Scientist: The target is ribosome-binding factor A from Thermodesulfobacteriota: MHYRHLRVAELIKEALGLILLEDIRDPDLQGLITISEVEVTPDLKRARVYYRVHGEDEEWARAERGFKRARKYIRHLIGEHVFLKYIPEIDFFPDRRPEDLEKFEKVFRDLSYGKDQEDS

The starting antibody Fv is: VH: EVQLVQSGAEVKKPGSSVKVSCKASGYTFKDSLISWVRQAPGQGLEWMGEIYPYNDFAYYAQKFQGRVTITADESTSTAYMELSSLRSEDTAVYYCARSYLPRRPFDYWGQGTLVTVSS VL: NFMLTQPHSVSESPGKTVTISCTRSSGSIGSYSVQWYQQRPGSAPTTVIYRNSNRPSGVPDRFSGSIDSSSNSASLTISGLKTEDEADYYCQSYDRSIIGWVFGGGTKLTVL

In silico complex, binder last:
């Protein structure tokens, strides 16, 4: 019972791989894009799709615009590829490489330990 | 640079609602997530839910489903957490915290908002 | 849905080493990264370890984190213990099945 949404997530991930390869013609989604993970809520109503882009910040920005523009169409295409009575609403998130952690780590340093010392 | 500044302490009666605000600055508000975490007196941290302001999608811990509403206002760079049907056990400090992207550690925390529920 | 279990309290003398455990009840501890937060009285939490073993810049290298798949747990280790380390410590990990975060129950560290 509690594994059904995990199985639905696997079906959607597989479908998206095929959709990106064969079905999408949006120019902003023509780069090297892979689906790294799909998460589905236990109620099966929502899905998070995580994608990776092989490229620089501009290619990531293009993918973001493309997924936003094509969101409803991609959800429709998923319905043609999987045997489900209800297709979750889909949201797309960048799954950035560890390099994004440099920005993240710098922020922690400026706020975490050094700030505590000044306040005490 | 990045700051999360929360609204002031509140005293509420049982059965009422509270809406706590979290004003963000120093980054592009819609690009990151805001989580809400509460801590009852002498207790641990408890995740309540999060919002992605870009598309206004909120995700809730099951314990709070039906009682909590998390929203965001891009024009003011402010996230809100509203908890309804308040009970005395909802007395807690409520924190907002930012995740740069989903599943990433909280990098900034608000200062906390004490909500006291008493008759 | 899983739980993260921490000892309620630990204590140790200045200069010594303490280890705080964080045991995951179901599924693998290695499925998602573990964070550790320090909270001093009256303050918001701050991150001392992220992604299992990484220290934010500025956190002393006497703080270290690890995971152990055989015990299905994460550990925060503080060597060269100082009185300023006296605080509550929380582990945290992501639960994909609920699309949400789980915190451990917290550990009060007392420096005697």
């Amino acid at each position: 019972m509690h594994y059904r949404h995990l199985r639905v997530a696997e079906l959607i991930k597989e479908a998206l791989g095929l959709i990106l390869l064969e079905d999408i013609r949006d120019p902003d989604l023509q780069g090297l894009i892979t689906i790294s993970e799909v998460e589905v809520t236990p109620d099966l109503k929502r899905a998070r799709v995580y994608y990776r882009v092989h490229g620089e910040d501009e290619e990531w920005a293009r993918a973001e615009r493309g997924f936003k523009r094509a969101r409803k169409y991609i959800r429709h295409l998923i319905g043609e590829h999987v045997f489900l009575k209800y297709i979750p609403e889909i949201d797309f998130f960048p799954d950035r490489r560890p390099e994004d952690l440099e920005k993240f780590e710098k922020v922690f340093r400026d706020l975490s330990y050094g700030k505590d010392q000044e306040d005490s | 640079e990045v700051q999360l500044v929360q609204s002031g302490a509140e005293v509420k009666k049982p059965g009422s609602s509270v809406k706590v605000s979290c004003k963000a600055s120093g980054y592009t508000f819609k690009d990151s997530l805001i989580s809400w975490v509460r801590q009852a007196p002498g207790q641990g941290l408890e995740w309540m839910g999060e919002i992605y302001p870009y598309n206004d999608f909120a995700y809730y811990a099951q314990k709070f489903q039906g009682r909590v509403t998390i929203t965001a206002d891009e024009s003011t760079s402010t996230a809100y957490m509203e908890l309804s049907s308040l009970r005395s056990e909802d007395t807690a400090v409520y924190y907002c915290a930012r995740s740069y992207l989903p599943r990433r550690p909280f990098d900034y925390w608000g200062q906390g908002t004490l909500v006291t529920v008493s008759s | 849905n899983f739980m993260l279990t921490q000892p309620h309290s630990v204590s140790e003398s200045p200069g010594k080493t303490v280890t705080i455990s964080c045991t995951r009840s179901s599924g693998s501890i290695g499925s998602y990264s573990v964070q550790w937060y320090q909270q001093r009285p009256g303050s918001a939490p701050t991150t001392v370890i992220y992604r299992n073993s990484n220290r934010p810049s500025g956190v002393p290298d006497r703080f270290s984190g690890s995971i152990d798949s055989s015990s299905n747990s994460a550990s925060l280790t503080i060597s060269g213990l100082k009185t300023e380390d006296e605080a509550d410590y929380y582990c945290q990990s992501y639960d994909r099945s609920i699309i949400g975060w789980v915190f451990g129950g917290g550990t009060k560290l007392t420096v005697l």

Colleague: All structures and binding effects here are computed rather than measured.

Scientist: Numbering each chain sequentially, does VH p.Pro102Asp + VH p.Tyr108His + VL p.Tyr94Ser + VL p.Ile99Ser reduce predicted affinity?

Colleague: Yes, greatly. In the parent sequence, VH Pro102 rests against target Tyr50 and Phe93, VL Tyr94 hydrogen-bonds to target Glu39, and VL Ile99 covers target Glu39 to Thr41 and Arg48. The variant has no reliable pose, but aspartate and small serines probably cannot replace that packing.

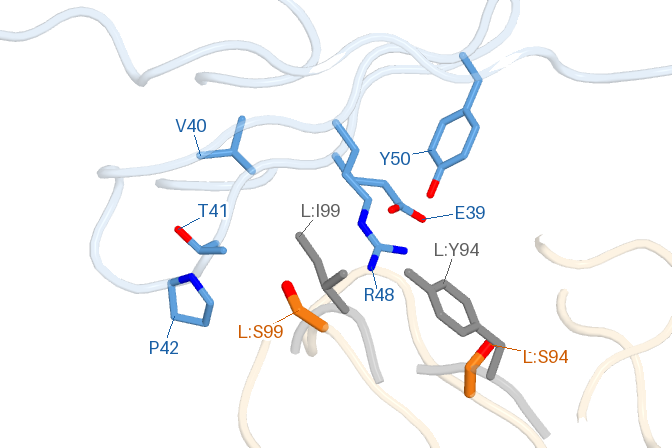
VL p.Ile99Ser + VL p.Tyr94Ser overlaid on the parent pose near target Glu39 and Arg48, with old side chains gray, new ones orange and target residues blue. The close-ups each come from a single predicted structure, whose polar contacts are dashed; the text counts only contacts that most of the models share.

Scientist: Would VH p.Phe57Arg + VH p.Leu101Gln + VL p.Ser57Glu + VL p.Arg96Phe bind less well than the parent sequence?

Colleague: Yes, far less well in the prediction. Its placement is uncertain, but phenylalanine cannot keep VL Arg96's salt bridge to target Glu37. VH Arg57 would also bring positive charge near target Arg46.

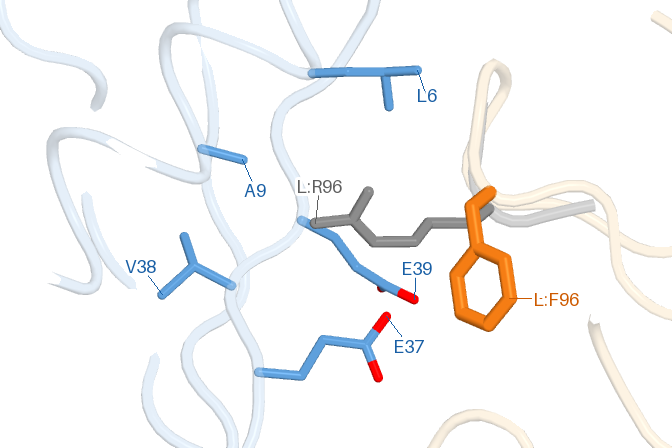
VL p.Arg96Phe overlaid on the parent pose, near target Glu37, Val38 and Glu39.

Scientist: Does VH p.Asn55Asp + VH p.Arg103Trp + VL p.Ser57Gly + VL p.Ser97Met improve binding?

Colleague: No, it is a predicted regression, with no dependable pose. Tryptophan lacks the charge that pairs VH Arg103 with target Glu37 and Glu39. VH Asn55 hydrogen-bonds to target Asp91, which an aspartate might repel.

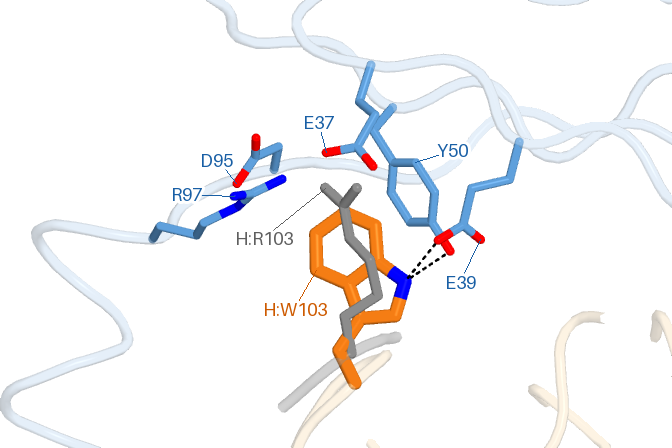
VH p.Arg103Trp beside target Glu37, Glu39 and Tyr50.

Scientist: Is VH p.Asp107Ser + VL p.Tyr94Phe favourable for binding?

Colleague: No, it is computed to be very unfavourable. VH Asp107 has no stable target contact, while VL Tyr94 hydrogen-bonds to target Glu39. Losing the hydroxyl may matter, but the new pose is unresolved and neither substitution is isolated.

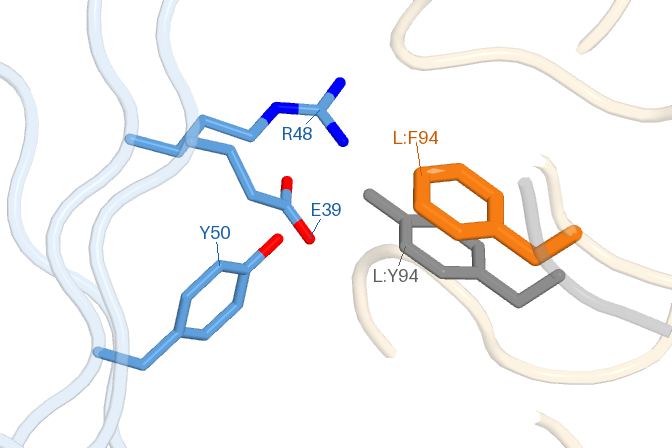
VL p.Tyr94Phe beside target Glu39, Arg48 and Tyr50.

Scientist: Does VH p.Tyr52Asp + VH p.Phe106Lys reduce affinity?

Colleague: Yes, predicted affinity falls, and no clear pose emerges. Aspartate removes the ring that VH Tyr52 lays against target Phe93. VH Phe106 makes no lasting target contact, so lysine there may act indirectly.

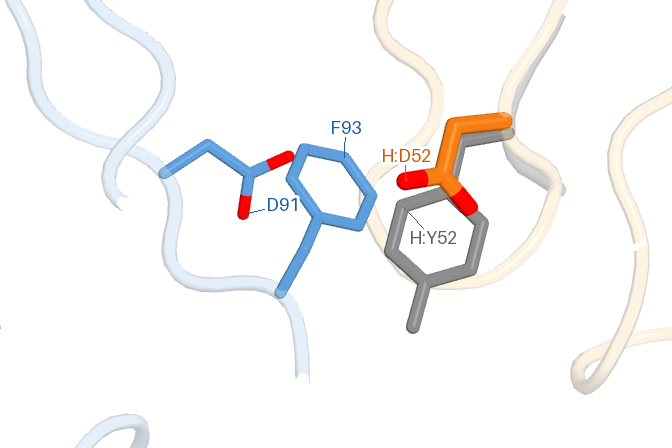
VH p.Tyr52Asp overlaid on the parent pose, near target Asp91 and Phe93.

Scientist: Would VH p.Leu33Gln + VH p.Tyr52Asp + VH p.Pro105Lys + VH p.Asp107Glu bind less well?

Colleague: Yes, modelled binding is much weaker, and the geometry is uncertain. The ring against target Phe93 is again missing. VH Leu33 only grazes target Arg48, and replacing VH Pro105 could loosen its loop.

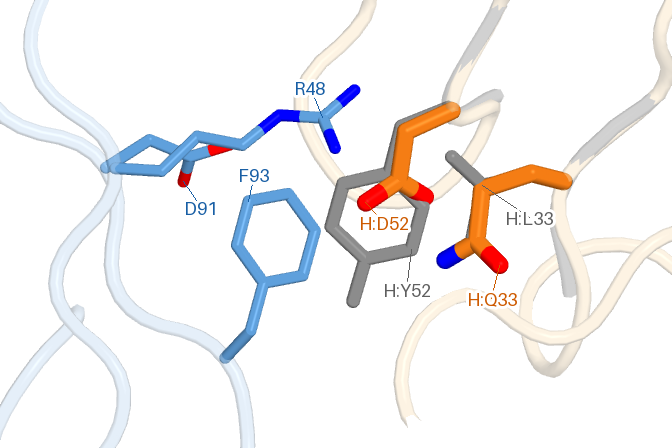
VH p.Tyr52Asp + VH p.Leu33Gln overlaid on the parent pose, near target Arg48, Asp91 and Phe93.

Scientist: Is VH p.Tyr52Asp + VH p.Leu101Asp + VL p.Asn52Thr + VL p.Ile98Arg an improvement?

Colleague: No, a large predicted regression. Besides the loss of VH Tyr52, charges arrive where VH Leu101 brushes target Pro94 and VL Ile98 brushes target Pro42. They may suit those nonpolar spots poorly, though no trustworthy pose confirms it.

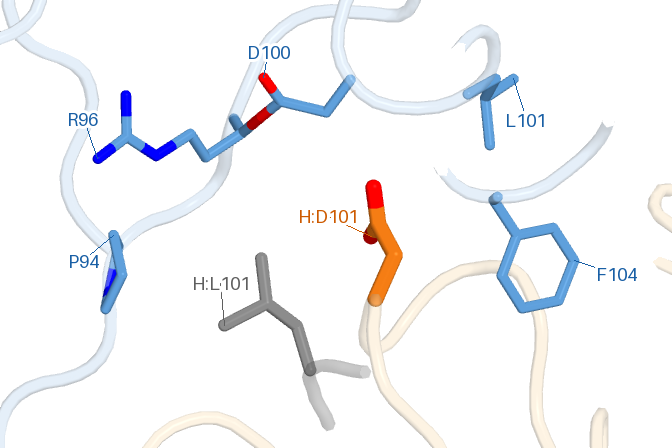
VH p.Leu101Asp overlaid on the parent pose, near target Pro94, Arg96 and Asp100.

Scientist: Could you say whether VH p.Tyr52Asp + VL p.Ile99Phe is favourable?

Colleague: It is predicted to be strongly unfavourable. Both packing sites change, one on target Phe93 and one along target Glu39 to Thr41. The complex is unresolved, and their effects cannot be separated.

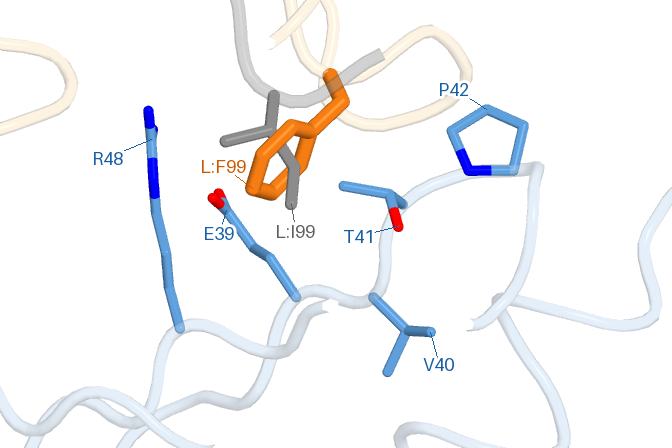
VL p.Ile99Phe beside target Glu39 to Pro42 and Arg48.

Scientist: Does VH p.Arg104Ile + VL p.Ile99Tyr reduce affinity?

Colleague: Yes, computed affinity drops, so the start remains the parent sequence. Isoleucine's side chain cannot replace VH Arg104's hydrogen bond to the backbone of target Arg96, and VL Tyr99 adds bulk and a hydroxyl at a packing site. Either could matter, but the pose is unreliable.

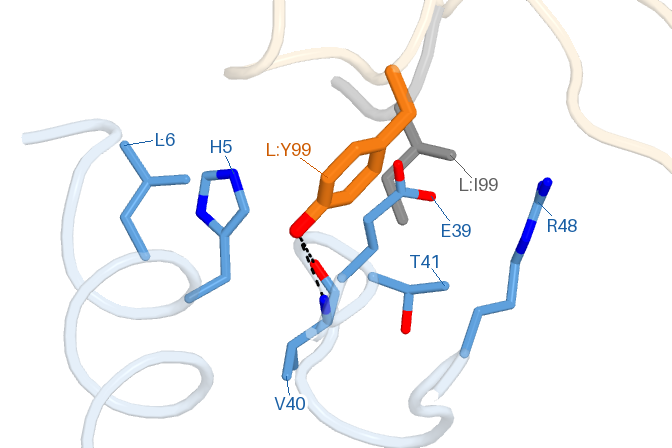
VL p.Ile99Tyr beside target Glu39 to Thr41 and Arg48.

Scientist: Would VH p.Leu101Thr + VL p.Ile99Phe bind less well?

Colleague: No, it is predicted to bind far better, and both substitutions enter the parent sequence. VL Phe99 keeps isoleucine's partners, perhaps filling the space better, while VH Thr101 gives up a faint contact with target Pro94. The binder shifts, bringing VH Tyr59 against target Pro42, VL Arg51 against target Pro98 and VL Arg96 against target Leu6. Neither substitution earns sole credit, but the earlier loss with VL Phe99 now points toward VH Asp52.

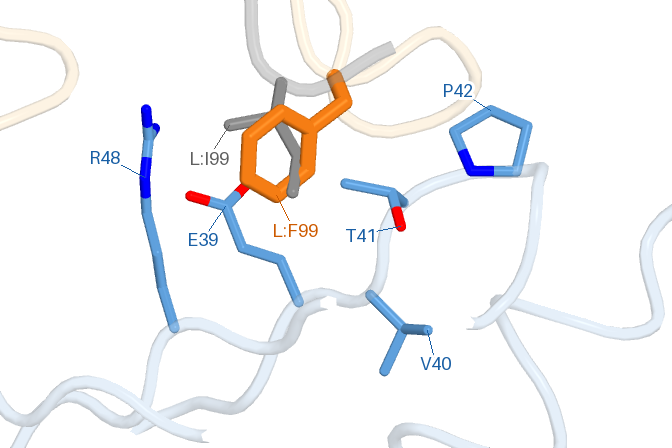
VL p.Ile99Phe beside target Glu39 to Pro42 and Arg48.

Scientist: Does VH p.Tyr54Asp + VH p.Pro102Gln + VH p.Pro105Lys + VH p.Asp107Tyr improve binding?

Colleague: No, the prediction is a steep regression. In the new parent sequence, VH Pro105 and Asp107 lie against target Phe108, and their replacements lose that contact. VH Gln102 hydrogen-bonds to the backbone of target Pro94 but abandons proline's seat on target Arg48, Tyr50 and Phe93. The lost packing probably outweighs the new bond.

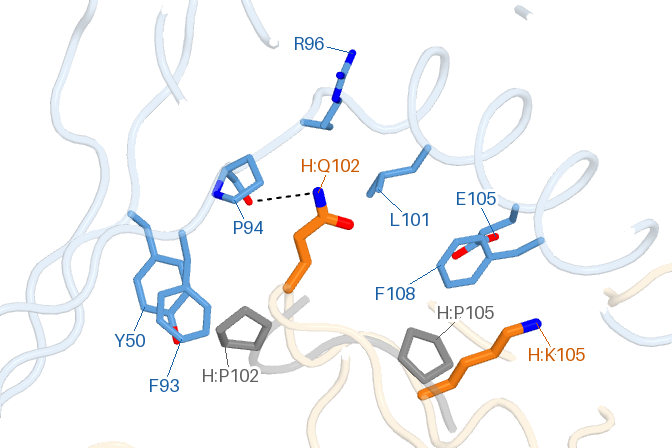
VH p.Pro102Gln + VH p.Pro105Lys near target Tyr50, Phe93, Pro94 and Phe108.

Scientist: Is VH p.Tyr54Ala + VH p.Phe57Ala + VL p.Ser97Ala + VL p.Ile98Met a favourable change?

Colleague: Yes, highly favourable in the model, and all four join the parent sequence. VL Ala97 keeps the backbone hydrogen bond to target His5 and adds packing against target Tyr3, which VL Met98 also grazes. The VH alanines give up packing on target Lys68 and Arg46, yet the binder shifts and VH Asp31 forms a salt bridge with that lysine. Smaller side chains may permit this fit, although it also brings some like charges together.

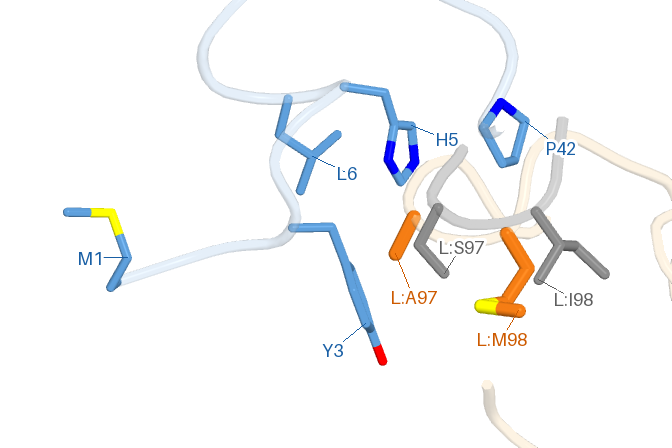
VL p.Ser97Ala + VL p.Ile98Met near target Tyr3, His5 and Pro42.

Scientist: Does VH p.Ala57Ser + VL p.Met98Ile reduce affinity?

Colleague: Yes, predicted affinity falls sharply. VH Ser57 gains a hydrogen bond to target Asp91, while VL Ile98 loses light contacts with target Tyr3 and Pro42. The salt bridge from VH Asp31 to target Lys68 gives way to one from VH Lys30 to target Glu64. These trades do not readily explain so large a drop.

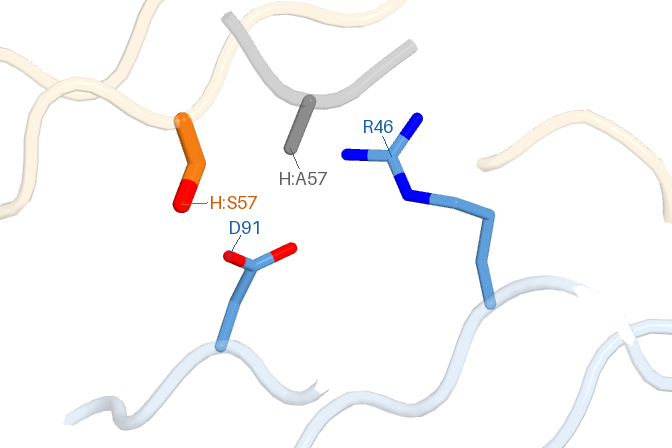
VH p.Ala57Ser beside target Arg46 and Asp91.

Scientist: Would VH p.Thr28Asn + VH p.Leu33Phe + VH p.Arg103Lys + VL p.Phe99Ile bind less well?

Colleague: Yes, weaker binding is expected. VH Phe33 gains packing on target Arg48 and Phe93. VH Lys103 keeps both salt bridges but no longer lies against target Glu39, and VL Ile99 loses the ring's contact with target Pro42. That lost packing may contribute, as may a shift resembling the previous variant's.

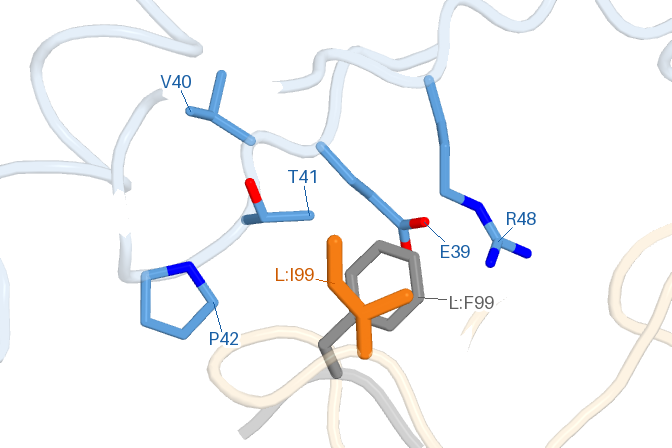
VL p.Phe99Ile beside target Glu39 to Pro42 and Arg48.

Scientist: Which sequence ranks best overall?

Colleague: The one carrying VH p.Tyr54Ala + VH p.Phe57Ala + VH p.Leu101Thr + VL p.Ser97Ala + VL p.Ile98Met + VL p.Ile99Phe, with a confidently modelled interface and far better predicted binding than the start: VH: EVQLVQSGAEVKKPGSSVKVSCKASGYTFKDSLISWVRQAPGQGLEWMGEIYPANDAAYYAQKFQGRVTITADESTSTAYMELSSLRSEDTAVYYCARSYTPRRPFDYWGQGTLVTVSS VL: NFMLTQPHSVSESPGKTVTISCTRSSGSIGSYSVQWYQQRPGSAPTTVIYRNSNRPSGVPDRFSGSIDSSSNSASLTISGLKTEDEADYYCQSYDRAMFGWVFGGGTKLTVL

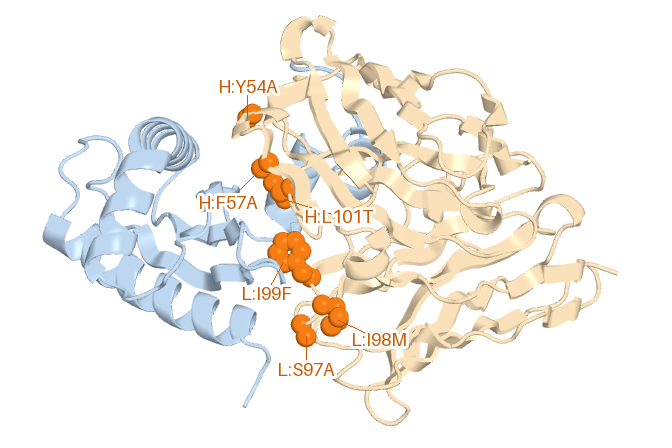
The final complex, with the target pale blue, the binder pale orange and side chains that differ from the start as orange spheres.

Scientist: What does this target want from a binder?

Colleague: The predictions favour arginines at VH 103 and VL 96 facing the target's acidic Glu37 and Glu39 patch, with VL Tyr94 supplying a hydrogen bond. They favour VH Tyr52 and Pro102 against target Phe93, VH Pro105 and Asp107 against target Phe108, and VL Phe99 along target Glu39 to Pro42. Around these, they prefer alanines at VH 54, VH 57 and VL 97, together with VL Met98.

They disfavour variants that put charged or polar residues at VH 52, 102 or 105, or strip positive charge from opposite the acidic patch, and an extra hydrogen bond is no guarantee of a gain. Because every variant combines substitutions, each preference for a single position remains an inference.